# Substitutions in a minibinder against bacterial S-adenosylmethionine decarboxylase proenzyme

Target proenzyme: MKSLGRHIIAEFYDCDKEMLDNIDAIEFHMKQAAYETGATIVNSSFHRFLPYGVSGVVVISESHLTIHTWPEYGYAAVDLFTCGDHVDPWKAFSYLKKIFKSQRAHVVEHLRGKYDEVGIPENAPHKAVEAEMAEIF

Starting binder, 63 residues: GPLDDPEEKKEEFLEIFKENGTLVPGTKSYFFDADFPGIVVVLVITEDGEYTVYVFDVEEFFQ

Structure prediction before any mutation:
Amino acid sequence: MKSLGRHIIAEFYDCDKEMLDNIDAIEFHMKQAAYETGATIVNSSFHRFLPYGVSGVVVISESHLTIHTWPEYGYAAVDLFTCGDHVDPWKAFSYLKKIFKSQRAHVVEHLRGKYDEVGIPENAPHKAVEAEMAEIF
Amino acid sequence: GPLDDPEEKKEEFLEIFKENGTLVPGTKSYFFDADFPGIVVVLVITEDGEYTVYVFDVEEFFQ
Repeated sequence: MKSLGRHIIAEFYDCDKEMLDNIDAIEFHMKQAAYETGATIVNSSFHRFLPYGVSGVVVISESHLTIHTWPEYGYAAVDLFTCGDHVDPWKAFSYLKKIFKSQRAHVVEHLRGKYDEVGIPENAPHKAVEAEMAEIF
Repeated sequence: GPLDDPEEKKEEFLEIFKENGTLVPGTKSYFFDADFPGIVVVLVITEDGEYTVYVFDVEEFFQ
């Protein structure tokens, strides 16, 4: 099955609470996570909420990475959306899990922009993400 | 160890997925927990709603 991209939606539980409330650290590490994927950063935007929490986005050449934190619960919601076969969102996940010291994580992976649903010609020049649902690696 | 017999724990792992998320056809779900160190548990759901649970070493998963 061919798609334009893949989107991993990650729940990071039992994280380092001080890290999750630090907008400068969150911005730095989200950008580093983007580098780990092999992506090129285009732009970013981050916002600190009162009394707690950070929300932000890193725009990369063909997608984005997003985060919203709940430091009071030690929880971070992270979206890692990547397109093309040269960018690996799991490297961003692994990096962030280590940085947040998350003790438990749950991830769902979706294929986004399925060729047959979008109506993309098979000879389109864009590099597709290919995955069979029965195959893990 | 954390992988003493992962086949015997597959039903337990399935219940964890049911408790922590939706069982959405056509998706892959992944579970990491410090109570099961060194492994990742993967739930694959086909478009027809059939399930398979896999257990991998974390190091093999991230290669």

The site centred on a target strand, where A105, V107 and E109 formed backbone hydrogen bonds with the binder's first strand. Beside it, the helical residues W90, F93, S94 and K97 offered a partly aromatic surface.

All structures were computed, and every gain, loss or unchanged result was an estimate rather than a measurement. Below, "position" always refers to the binder, and names such as W90 to the target. Each mutant was made from and compared with the baseline, the best design up to that point.

## 1. Position 62

The first substitution was F to L at position 62, in the second helix, where phenylalanine touched W90, F93 and S94. It was predicted to be tolerated, without benefit, and the baseline stayed. Leucine reached only S94, suggesting that the ring was dispensable.

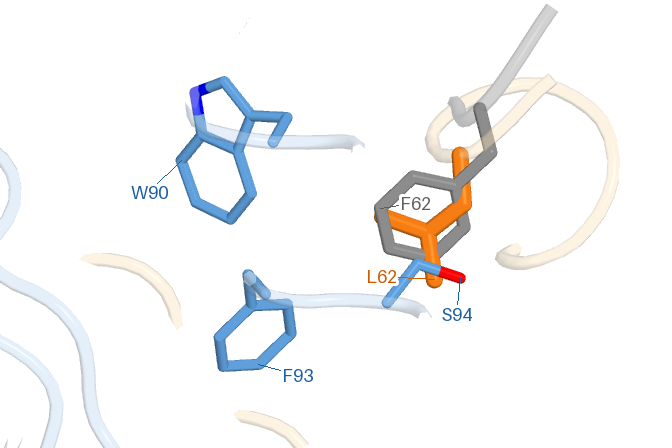
F to L at position 62, with the old side chain gray, the new one orange, and target W90, F93 and S94 blue. Only one of the repeated predictions is pictured each time, with dashes for its possible hydrogen bonds; the text goes by what most predictions agree on, which may be fewer bonds.

## 2. Positions 21 and 29

This mutant combined G to Y at position 21 with S to H at position 29. The loop glycine had no lasting target contact, and the strand serine only grazed H106, V107 and V108. The pair was predicted to improve binding and became the baseline. Tyrosine lay against H106, while histidine touched V108 and hydrogen-bonded to H106. Both larger side chains may have helped cover the target strand.

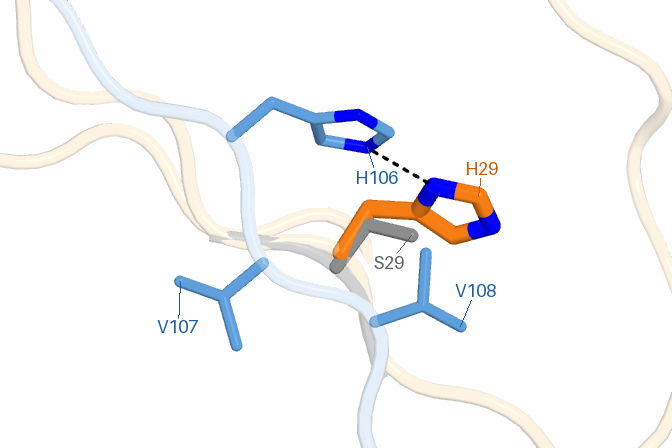
S to H at position 29, with target H106, V107 and V108.

## 3. Positions 27 and 29

T to V at position 27 accompanied H to I at position 29. Threonine had touched H110, and histidine H106 and V108. The mutant was predicted to bind far worse and could not be placed reliably. Losing histidine's hydrogen bond may have contributed, although both substitutions removed polar groups.

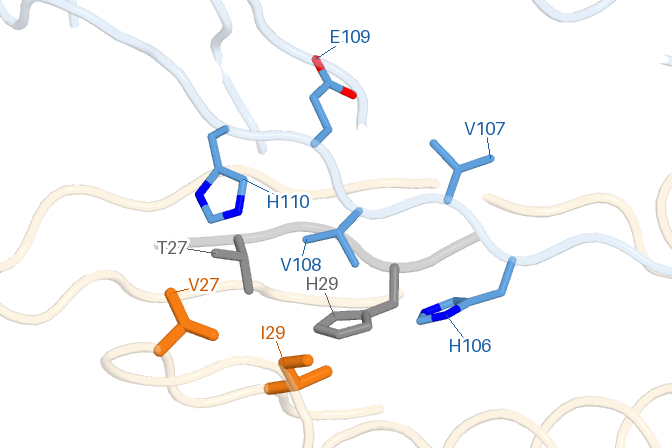
T to V at position 27 and H to I at position 29, overlaid on the baseline pose beside target H106 through H110.

## 4. Positions 31 and 32

F to E at position 31 and F to D at position 32 replaced two first-strand rings, one touching H106 and the other W90, F93, K97 and A105. They were predicted to be severely damaging, and no dependable complex emerged. Burying a carboxylate against the target's aromatic residues was probably costly.

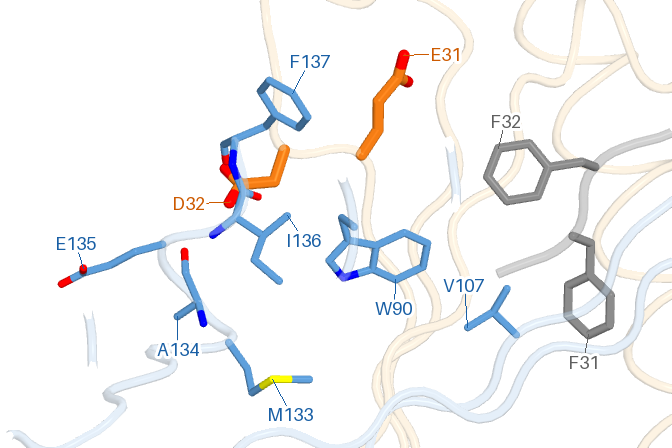
F to E at position 31 and F to D at position 32, overlaid on the baseline pose with target W90, V107 and M133 through F137.

## 5. Position 34

A to P at position 34 altered a loop residue that touched Q103 and shared a backbone hydrogen bond with it. This was predicted to boost binding greatly and was carried forward. Proline lost that bond but rested against both Q103 and R104. Its ring may have stiffened the loop in a suitable shape.

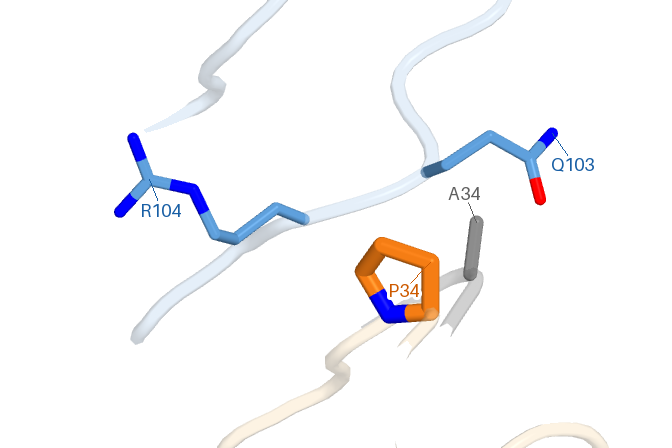
A to P at position 34, with target Q103 and R104.

## 6. Position 62

F to L at position 62 recurred on the current baseline, where phenylalanine touched F93 and S94. It was predicted to be advantageous and was retained. Leucine kept both contacts, and its backbone hydrogen-bonded to S94. The contrast with mutant 1 suggested that the intervening substitutions had changed how this helix sat.

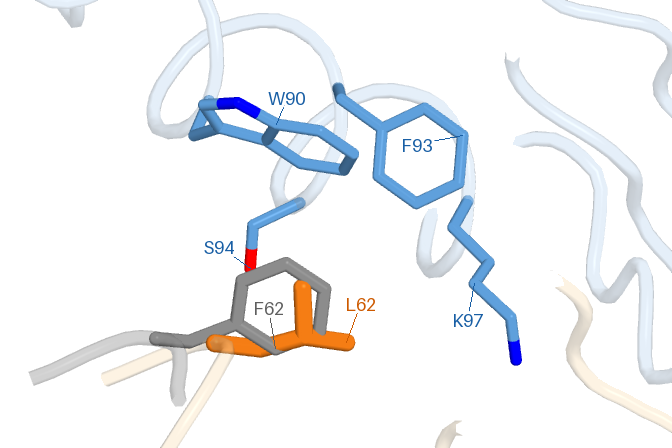
F to L at position 62, with target W90, F93, S94 and K97.

## 7. Positions 30 and 32

Y to L at position 30 was paired with F to Y at position 32. The original tyrosine touched W90 and V107 and hydrogen-bonded to E109, while phenylalanine lay among W90, F93, K97 and A105. The pair was predicted to impair binding. Leucine added F93 but lost the E109 bond, and the new tyrosine left W90 and bonded to S102. Either trade could have been unfavorable.

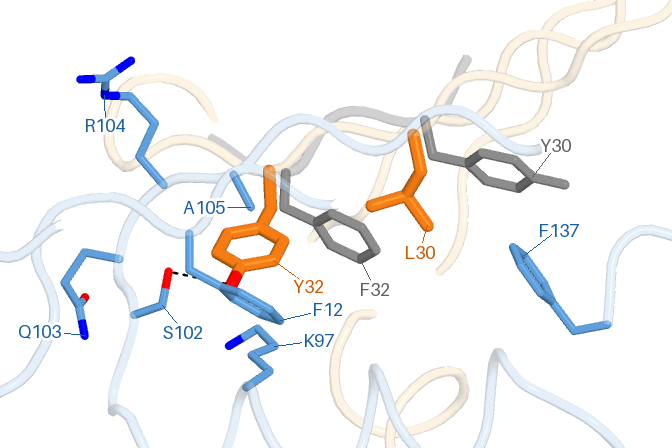
Y to L at position 30 and F to Y at position 32, with target residues including K97 and S102 through A105.

## 8. Position 58

V to E at position 58 changed a second-helix residue with no persistent target contact. By the model, this mutant was less likely to bind. Glutamate formed a salt bridge with K97, which perhaps failed to repay the loss of nonpolar packing within the binder.

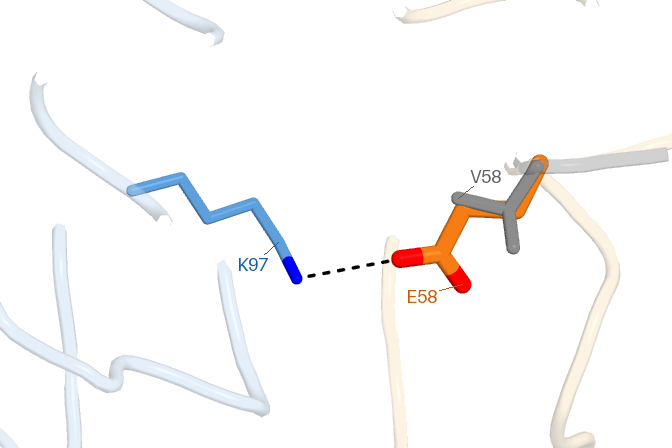
V to E at position 58, with target K97.

## 9. Position 28

K to T at position 28 shortened a first-strand side chain that lay against E109 and M133. The substitution was predicted to diminish binding. Threonine preserved the backbone bond to E109 but lost both packing contacts, probably for lack of reach.

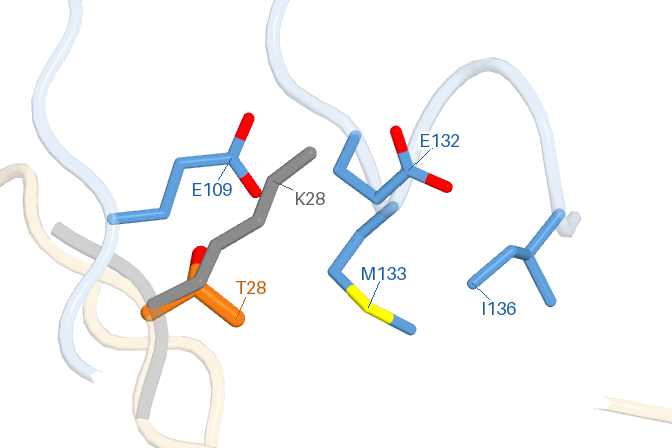
K to T at position 28, with target E109, E132, M133 and I136.

## 10. Positions 2 and 62

P to W at position 2 came with L to V at position 62. Proline had no regular target partner, whereas leucine touched F93 and S94. The mutant was predicted to bind worse. Tryptophan found no partner either, and valine lost the F93 contact and the S94 hydrogen bond. Its shorter, branched side chain may have suited the helix poorly, though its effect was not isolated.

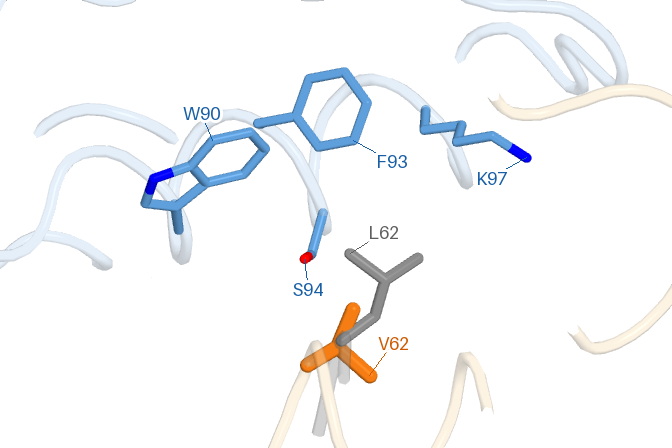
L to V at position 62, with target W90, F93, S94 and K97.

## 11. Position 32

F to Y at position 32, now alone, added a hydroxyl to the ring touching W90, F93, K97 and A105. It was predicted to impair binding severely. Tyrosine again left W90 and bonded to S102, while position 34 lost R104 and position 62 its S94 bond. Accommodating the hydroxyl apparently disturbed the wider interface. The contacts did not explain the milder loss in mutant 7.

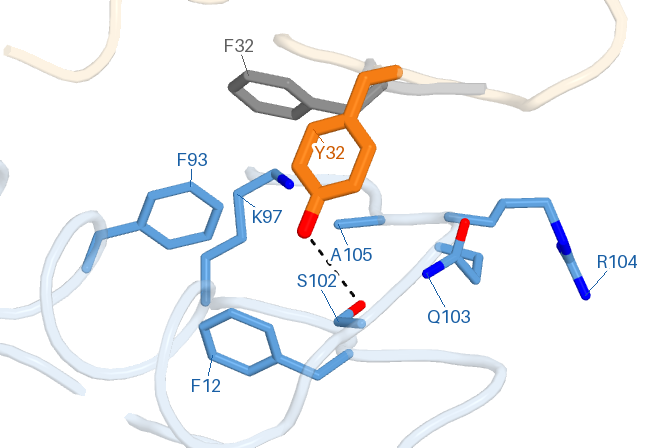
F to Y at position 32, with target residues including F93, K97, S102 and A105.

## 12. Positions 44 and 61

V to L at position 44, in the second strand, joined F to M at position 61, in the second helix. Valine had brushed M133, and phenylalanine had rested on W90. The combination was predicted to be damaging. Leucine packed against M133 and methionine against W90 and I136, so the contacts offered no clear explanation.

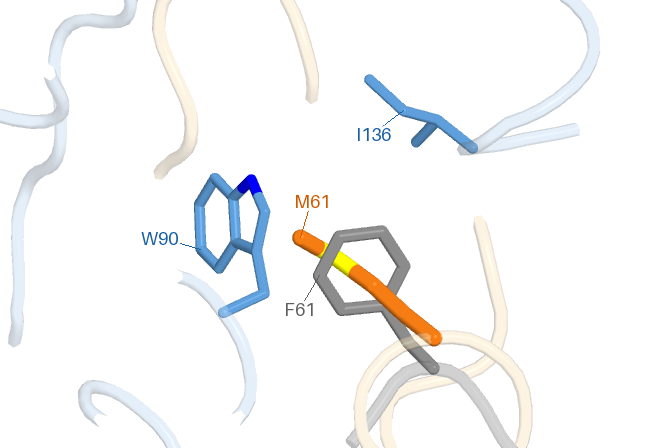
F to M at position 61, with target W90 and I136.

## 13. Positions 2 and 42

This mutant carried P to D at position 2 and V to R at position 42. Only the second-strand valine had consistently touched the target, at M133. By the model, binding became far less likely, and the placement was uncertain. A long, charged arginine may have fitted this nonpolar spot badly, although aspartate could also have contributed.

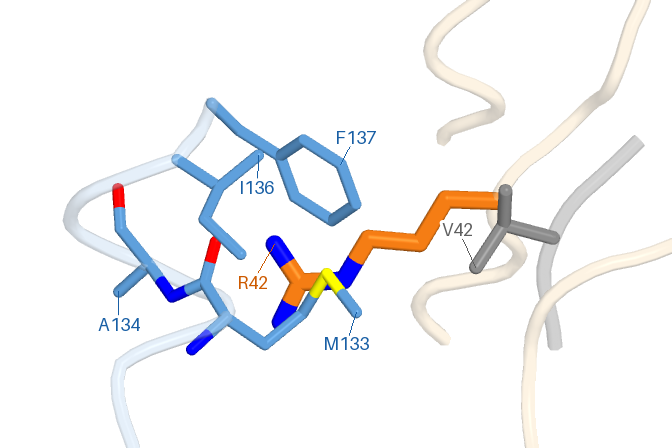
V to R at position 42, overlaid on the baseline pose with target M133, A134, I136 and F137.

## 14. Positions 30 and 32

Y to H at position 30 and F to R at position 32 replaced rings that together covered W90, F93, K97, A105 and V107. They were predicted to diminish binding sharply, leaving no credible arrangement. The more polar replacements probably matched this largely hydrophobic surface poorly, and K97 may have repelled arginine.

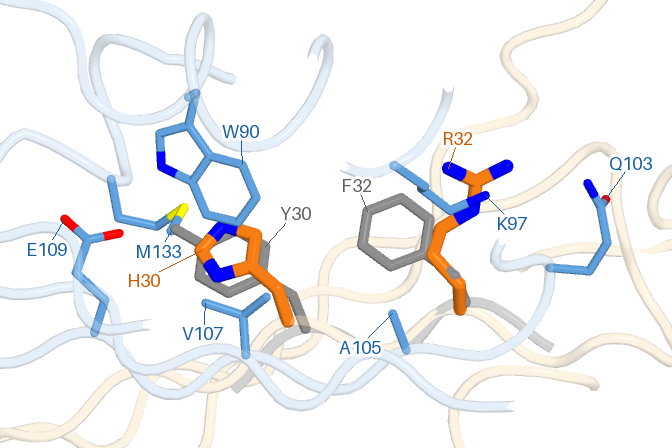
Y to H at position 30 and F to R at position 32, overlaid on the baseline pose with target residues including W90, K97 and V107.

## 15. Positions 28 and 31

K to I at position 28 was combined with F to L at position 31. Lysine had contacted E109 and M133, while phenylalanine now only skimmed A105 and H106. The mutant was predicted to bind far worse, with no trustworthy pose. Removing a positive charge near E109 was one possible cause.

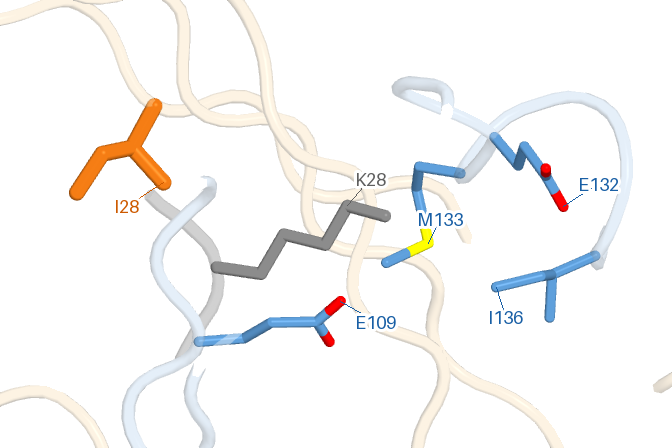
K to I at position 28, overlaid on the baseline pose with target E109, E132, M133 and I136.

## 16. Positions 5 and 31

D to V at position 5 accompanied F to L at position 31. The loop aspartate lacked a stable target contact, and phenylalanine lightly touched A105 and H106. The pair was predicted to improve binding and became the baseline. Contacts were unchanged, leaving the gain unexplained, but the result pointed to isoleucine as the likelier problem in mutant 15.

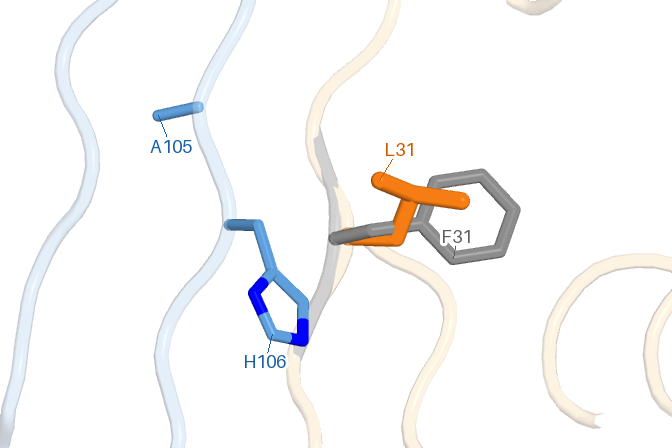
F to L at position 31, with target A105 and H106.

## 17. Positions 28 and 35

K to T at position 28 was paired with D to K at position 35. The original lysine lay along E109, and the loop aspartate had no sustained target contact. The pair was predicted to be tolerated, with little change, and was not adopted. Threonine kept only the backbone bond to E109, and the new lysine found no partner. Its charge, or the altered baseline, may have offset the penalty seen in mutant 9.

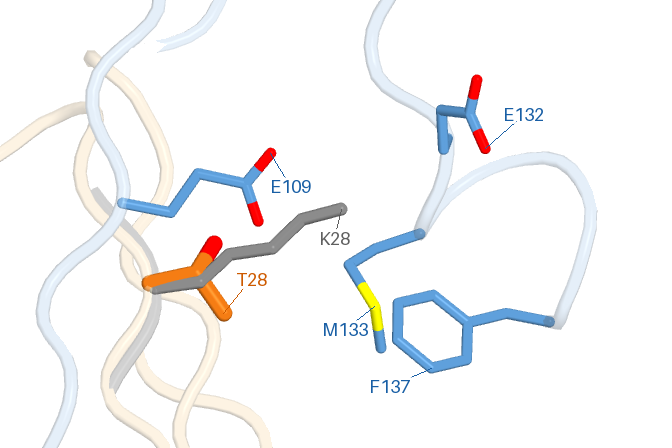
K to T at position 28, with target E109, E132, M133 and F137.

## Final design and target preferences

The best design was mutant 16: GPLDVPEEKKEEFLEIFKENYTLVPGTKHYLFDPDFPGIVVVLVITEDGEYTVYVFDVEEFLQ

It was predicted to bind far better than the start, with a confidently modelled interface. It carried the new binder residues V5, Y21, H29, L31, P34 and L62.

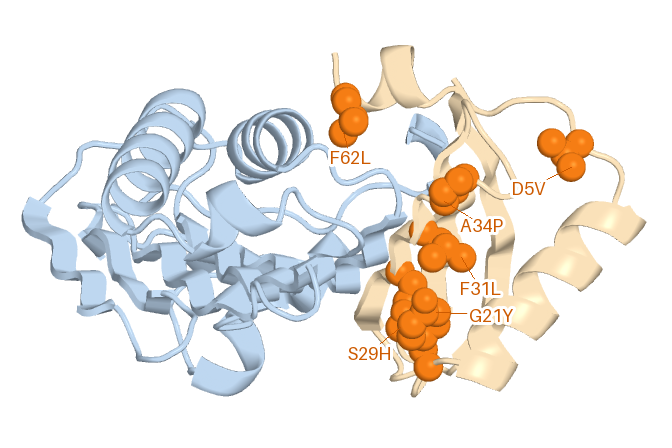
The final complex, with the target pale blue, the binder pale orange, and side chains differing from the start as orange spheres.

The predictions favored a binder strand paired with A105, V107 and E109, presenting phenylalanine at position 32 to F93 and K97, and tyrosine at position 30 to W90 and E109. They also favored a long lysine at position 28, proline at position 34 and, in the later background, leucine at position 62. Tyrosine at position 21 and histidine at position 29, both meeting H106, were supported only as a pair, as were valine at position 5 and leucine at position 31. Nonpolar side chains at positions 44, 54 and 56 covered F137, and phenylalanine at position 61 covered W90.

The predictions disfavored tyrosine at position 32 and glutamate at position 58, although each added a polar bond. Evidence from double substitutions also argued against charge at positions 32 and 42, isoleucine at positions 28 and 29, and valine at position 62.